Design review of a minibinder against a PAS fold domain-containing protein from Rhizobiaceae

Target sequence: MSTTPTVHFEAASTLAVVVSSHEPLLFLSDDLKIIAASASFCRAFDIDPTSVPGKKLGELGQGEWAMPKLESLLKATASRSADIQAYEIDLKRPNRGTRQLVVNAQTLDDGDVEHIRLLVAVTDMER

Starting binder sequence: NYRLFRLLYRRARYRRNFRAILRILIELLIEGRYEEFFELLDESGFTKSQFRRLIREIRRRGKKHGIPPKEVRFLIQIVVFLARLRYHFSIDQ

Modelled complex:
């Protein structure tokens, strides 16, 4: 595989797996910057996928993702205090109405404690 | 070829040959065909024991093919996370 022990190969295949998921997923750093979003997420929420990497979740769209309680829960997840299990939010988008969503999140442990990652799923509450 | 894997998958599913389905899913992962992997996994309706078998095969084949252990752990955690969301059962690790 790699002959250079100081080189990390994690990013490309990791990003490909997230992007390829049929679920609306976000892969976040521990400071809540978006490392990757699935194509499904970008389609579901009308997000330009080229504009996503490096943004904080609260910076997406026109600011409708800036929810203090969600941010608090995501930070608690990043500190391994708790996962997010079926947390209900209302996404209030200007000119597009309100969507009722369910958030699930956990840490993604790749063996590197200095680079804690979050996996976040955002799905509709519809039946 | 996607059409070939899809035909083999449909035949295996009709015959309830879960070992063949598992082999097809693992080959898609090894070839980096993640979108097809998730599509067929979503269609499969695996039981808890079948998911545990899939996870074991991902570990075993990842090691055999020299895939970095952290990439294998990452993939397993995504698969487990998705299983928990869609099938409403818990899988240890």

All structures and effects described here come from computational prediction rather than measurement, and real binding may differ.

The first candidate made the replacements R73→K + F74→L in helix 4 of the starting binder, the initial template. R73 had hydrogen-bonded to the backbone of the target's D110, and F74 had rested against its T14, F27 and L108. The pair produced essentially unaltered predicted binding and was not kept. K73 formed a salt bridge with the target's D109, while L74 held L108 and met D110 but left T14 and F27. The new charge pair may have offset the lost packing.

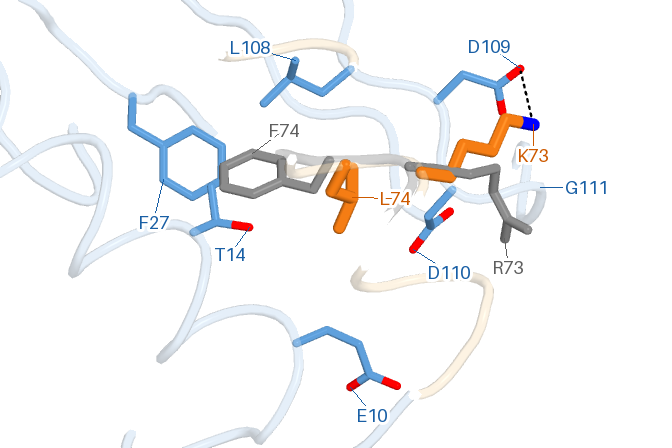
R73→K + F74→L, with old side chains in gray, new ones in orange and target residues, including T14, F27, L108, D109 and D110, in blue. These views use one predicted model apiece and draw its polar contacts as dashes; the text counts only contacts that most of the models share.

E39→A shortened a helix 2 residue that lay against the target's H22. With it introduced, the computed affinity held about steady, and the template stayed. Alanine only grazed H22, suggesting that this contact contributed little.

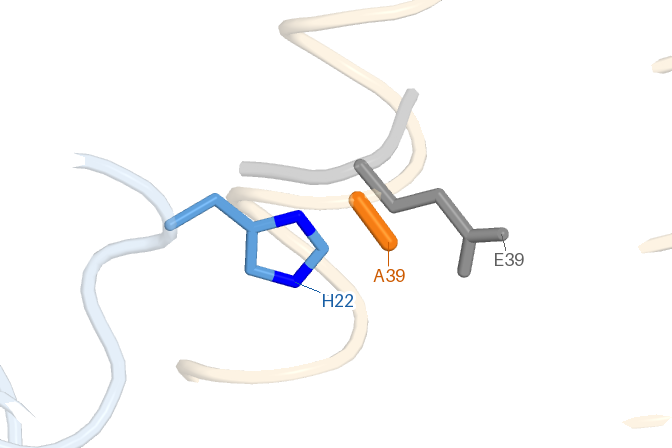
E39→A beside the target's H22.

F81→Y added a hydroxyl to a helix 4 ring that sat on the target's strand residues N104, A105, Q106, L119, V120 and A121. Relative to the template, this made a poorer predicted binder, which was set aside. Tyrosine hydrogen-bonded to the backbone of N104, L119 and A121 but no longer packed against N104, A105 or V120. The new bonds probably did not repay the cost of burying a polar group and disturbing the ring's fit.

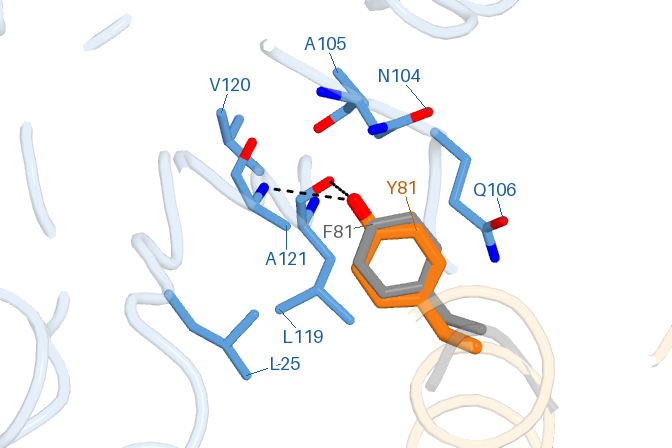
F81→Y among the target's N104, Q106, L119, V120 and A121.

In G66→I + I78→R + R86→K, the binder's loop residue G66 had no lasting target contact, I78 in helix 4 touched the target's V17, L108 and L119, and R86 formed a salt bridge with its E23. The result was weaker modelled binding, and none was kept. The binder shifted, R78 hydrogen-bonded to the target's S21, and neither I66 nor K86 held a contact. Putting a charge into a hydrophobic patch was the likeliest cause, though it was not tested alone.

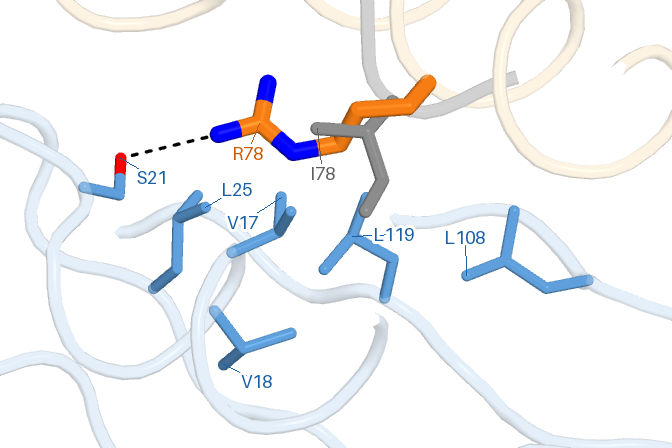
I78→R near the target's V17, S21, L108 and L119.

Next came P68→A + E71→L + L82→I. The binder's P68, in a loop, had no stable contact; in helix 4, E71 brushed the target's F9, E10 and S13, and L82 lay against its E23 and L25. With these introduced, the predicted affinity rose, and the candidate became the template. A68 reached the target's E10, L71 settled on S13, and I82 kept E23 while the binder's F81 picked up L25. Removing an acid near E10 may have helped, but no single replacement could be credited.

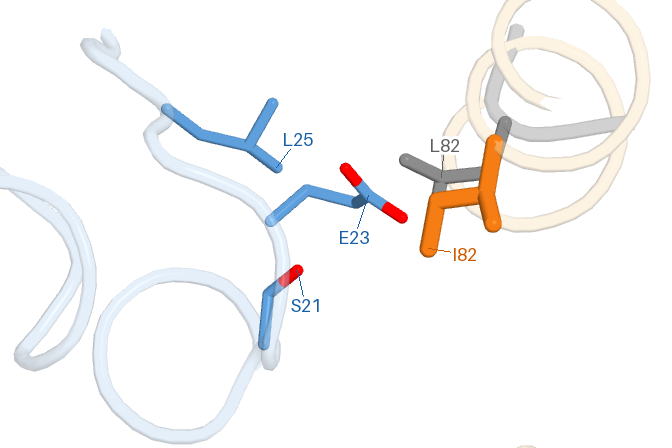
L82→I near the target's S21, E23 and L25.

E35→Q + Q77→R + L85→V spanned both contacting helices. E35 had skimmed the target's S20 and H22, Q77 had lain on L108 and D109 and hydrogen-bonded to the D109 backbone, and L85 had touched E23, N104 and A121. Against the template, this was a much poorer binder in the prediction and was dropped. Q35 had no lasting contact, R77 bonded to the target's Q106 and T107, and V85 kept only A121. The binder moved and its Y34 left the target's A16 and V17, so the loss may have reflected a disturbed fit across the interface.

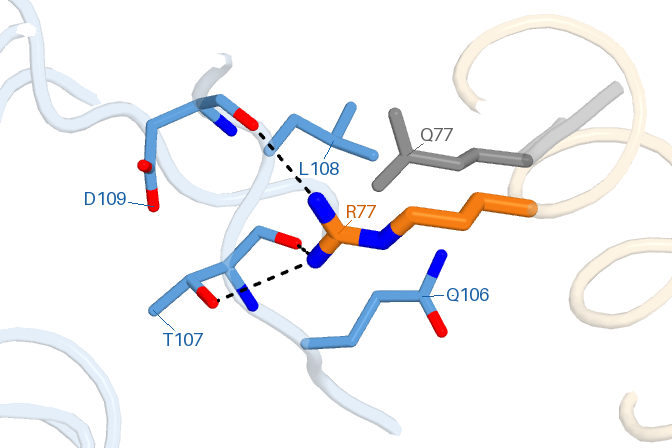
Q77→R beside the target's Q106, T107, L108 and D109.

V80→K changed a helix 4 position with no consistent target contact. It produced tighter predicted binding and was carried into the template. K80 made no lasting contact either, but the binder's K70 now touched the target's D110 and formed a salt bridge with D112, despite lying near the like-charged R117. The benefit seemed indirect, perhaps through added positive charge facing an acidic target or a small adjustment of the helix.

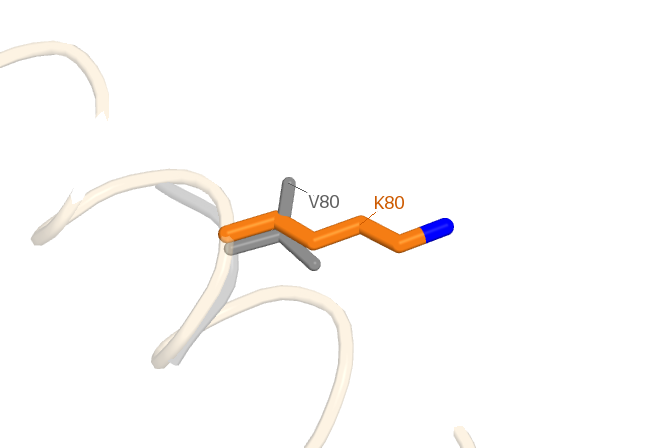
V80→K, with no target residue close enough to be drawn.

The following candidate carried F74→S + L85→V + S90→N. The binder's F74 by then covered the target's T14, V17, V18, F27, L108 and L119, L85 touched N104 and A121, and the loop residue S90 had no regular partner. The modelled affinity stayed about level, and the template was retained. S74 hydrogen-bonded to the target's T14 and D109 backbone, V85 kept both of leucine's partners, and N90 stayed clear. Losing so much packing at no net cost was surprising; the new bonds or the other replacements may have compensated.

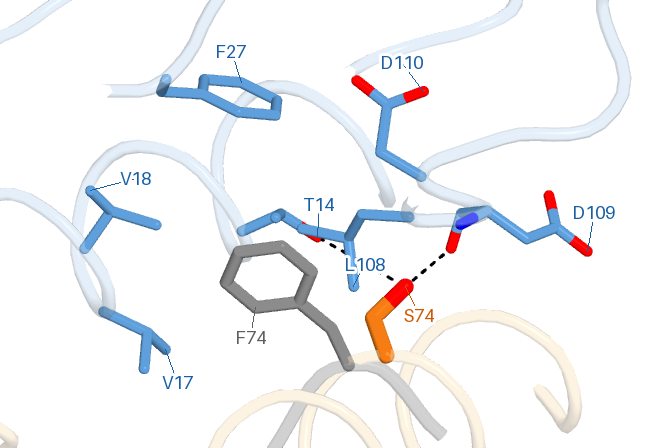
F74→S among the target's T14, V17, F27, L108 and D109.

L85→V + R86→K altered neighbors in helix 4, where L85 rested on the target's N104 and A121 and R86 paired with its E23. Relative to the template, they made a better predicted binder, and both were adopted. V85 held the same partners, K86 kept the salt bridge and also packed against E23, and the binder's I82 regained contact with E23. The shorter side chains may have let this end of the helix sit more snugly. Both had appeared in candidates that did not improve, so context evidently mattered.

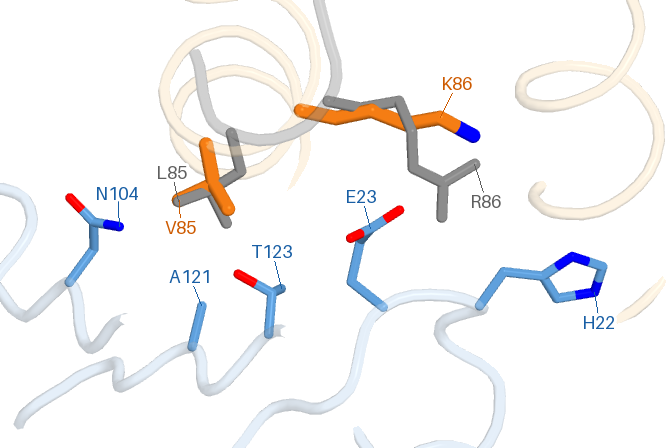
L85→V + R86→K near the target's E23, N104 and A121.

In E39→R + F74→Y + R84→Y, the binder's E39 had touched the target's H22, F74 had covered T14, V17, V18, F27 and L108, and R84 in helix 4 had hydrogen-bonded to Q106. The combination produced weaker computed binding and was not kept. R39 still met H22. Y74 hydrogen-bonded to D110 but left V17, V18 and F27, and Y84 only brushed Q85 and N104. The missing Q106 bond, the reduced packing and the loss of the binder's K70 salt bridge to the target's D112 could each have contributed.

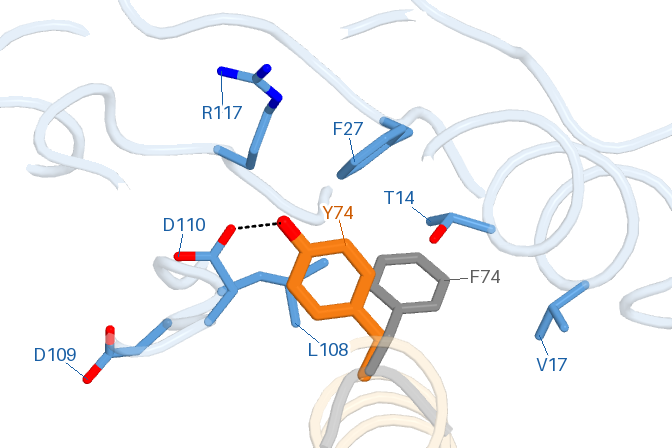
F74→Y among the target's T14, V17, F27, L108 and D110.

F38→A removed a helix 2 ring that spanned the target's V17, S20, S21 and H22. With it introduced, the predicted affinity fell sharply, leaving the template in place. Alanine reached only S20, and the binder's F74 also lost the target's V17. The ring appeared to anchor helix 2 over a surface that a methyl group could not cover.

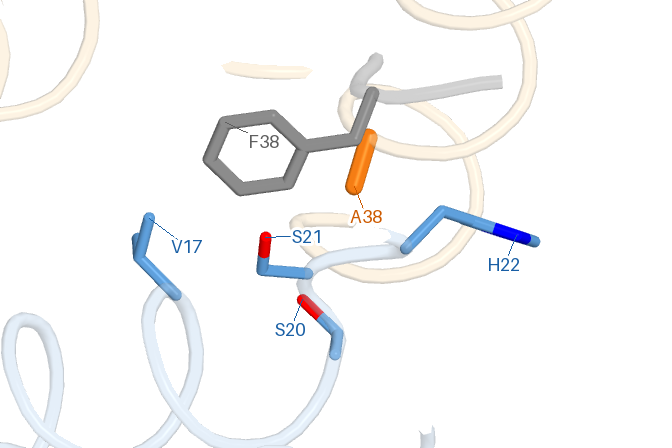
F38→A beside the target's V17, S20, S21 and H22.

Q77→E + F81→W changed a binder glutamine lying on the target's L108 and D109, and the ring seated on its L25, N104, Q106, L119, V120 and A121. This made a far poorer predicted binder than the template and was discarded. No reliable bound arrangement emerged, so new contacts could not be read. Glutamate might have been repelled by the target's acidic loop, and tryptophan might have been too large, but the two were not separated.

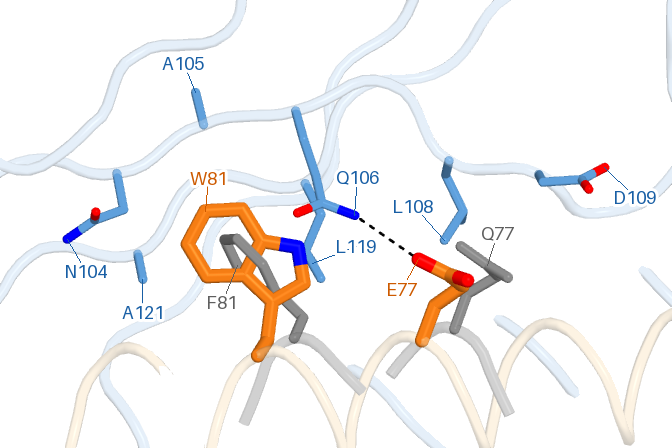
Q77→E + F81→W near the target's N104, Q106, L108, D109 and L119.

F74→M exchanged the binder's ring on the target's T14, V17, V18, F27 and L108 for a flexible chain. It produced much weaker modelled binding and was not adopted. Methionine kept T14, V17 and L108 but missed V18 and F27, and the binder's K70 lost the target's D110 and D112. Reduced packing was an incomplete explanation, since leucine and serine had been tolerated here, although in earlier templates and alongside other replacements.

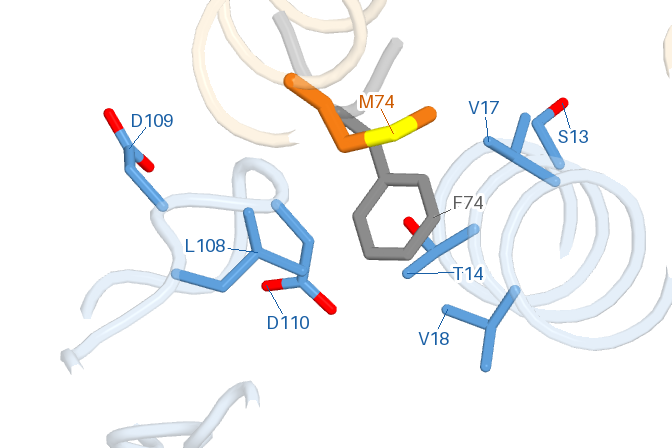
F74→M among the target's T14, V17, V18 and L108.

Q77→R was then tried alone, replacing the glutamine that lay against the target's L108 and D109. The expected affinity fell, and the template stood. Arginine kept L108 and hydrogen-bonded to the T107 backbone but left D109, while the binder's K70 and R73 lost packing on D110. The longer side chain seemed to loosen the hold on this loop, and may have contributed to the earlier decline with E35→Q + Q77→R + L85→V.

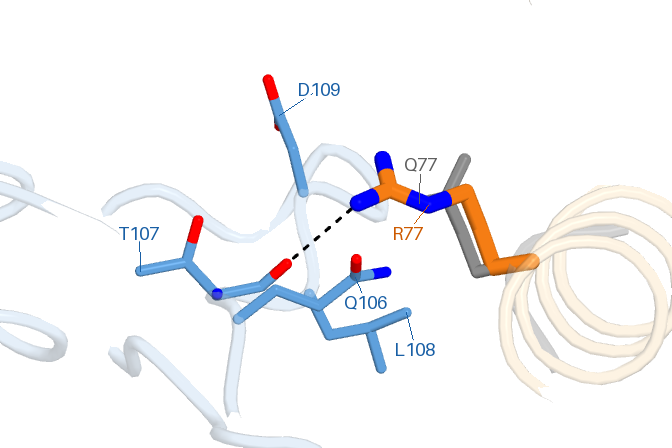
Q77→R alone, beside the target's T107, L108 and D109.

Y34→F + L71→Q involved a helix 2 tyrosine on the target's A16 and V17 and the binder leucine on its S13. Relative to the template, the pair made a poorer binder in the model and was passed over. F34 kept both contacts, whereas Q71 only skimmed the target's F9, E10, A11 and S13, much as the original glutamate had hovered there. A polar residue may have sat less well at 71, though either replacement could have been responsible.

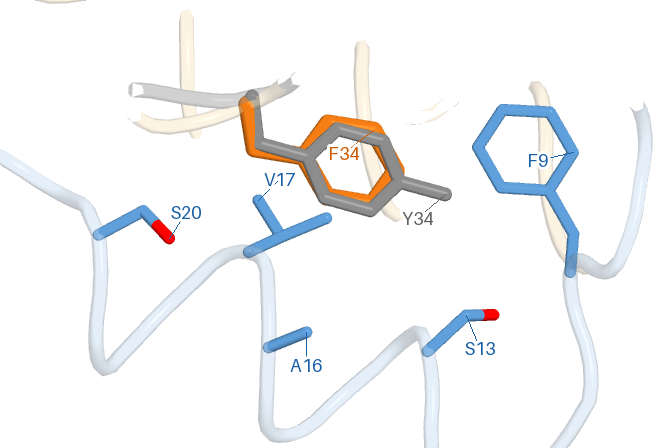
Y34→F near the target's S13, A16 and V17.

Y34→F by itself removed only the hydroxyl from the binder's ring on the target's A16 and V17. This produced weaker predicted binding and was not kept, so L71→Q was not needed to account for the previous result. The ring's contacts were unchanged and did not explain the decline, although the binder's distant K70 again lost the target's D110 and D112.

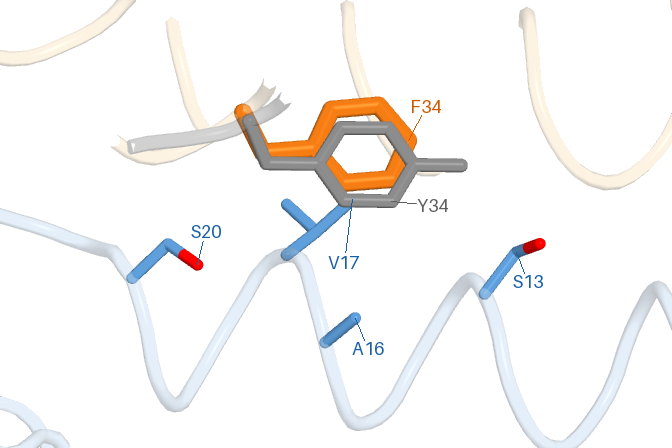
Y34→F alone, near the target's A16, V17 and S20.

K70→L replaced the helix 4 lysine that touched the target's D110 and formed a salt bridge with D112, close to R117. With it introduced, the computed affinity dropped, and the template was unchanged. Leucine lay against D110 and G111 but could not pair with D112, and the binder's R73 lost its hold on D110. The attraction to the acidic loop probably outweighed any repulsion from R117.

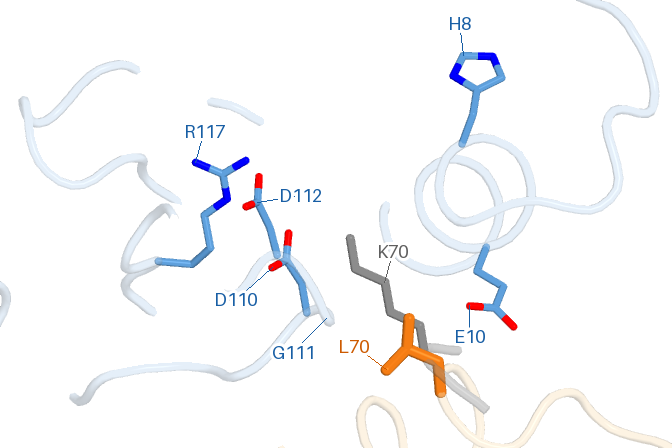
K70→L near the target's D110, G111, D112 and R117.

The best design was the template carrying P68→A + E71→L + V80→K + L82→I + L85→V + R86→K. It was predicted to bind far better than the starting binder, with a confidently modelled interface.

Final binder sequence: NYRLFRLLYRRARYRRNFRAILRILIELLIEGRYEEFFELLDESGFTKSQFRRLIREIRRRGKKHGIAPKLVRFLIQIVKFIARVKYHFSIDQ

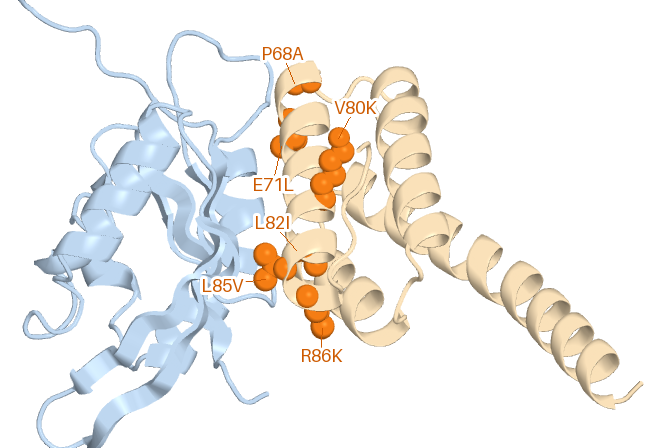
The whole final complex, with the target in pale blue, the binder in pale orange and side chains that differ from the start as orange spheres.

Overall, the predictions favored a hydrophobic center supplied by binder helices 2 and 4. They preferred phenylalanine at 38 over the target's V17 to H22, phenylalanine at 81 on the strands around N104 and L119, and tyrosine at 34 on A16 and V17. The binder's L75 and I78 completed the cover of V17. Phenylalanine at 74 was the safest choice against the target's T14, V18 and F27, although smaller residues were tolerated in some combinations.

Around that center, the predictions favored lysine at binder position 70 facing the target's D112, glutamine at 77 on L108 and D109, and lysine at 80 away from direct contact. The binder's R73 and R84 supplied hydrogen bonds to the target's D110 and Q106, but neither was tested alone. A68, L71 and I82 were favored as a group, as were V85 and K86, with K86 pairing with the target's E23. Binder position 39 tolerated alanine.

The predictions argued against alanine at binder position 38, phenylalanine at 34, leucine at 70, methionine at 74, arginine at 77 and tyrosine at 81, and less conclusively against a charge at 78 or the pairing of E77 with W81. In these models, new hydrogen bonds did not reliably make up for lost packing.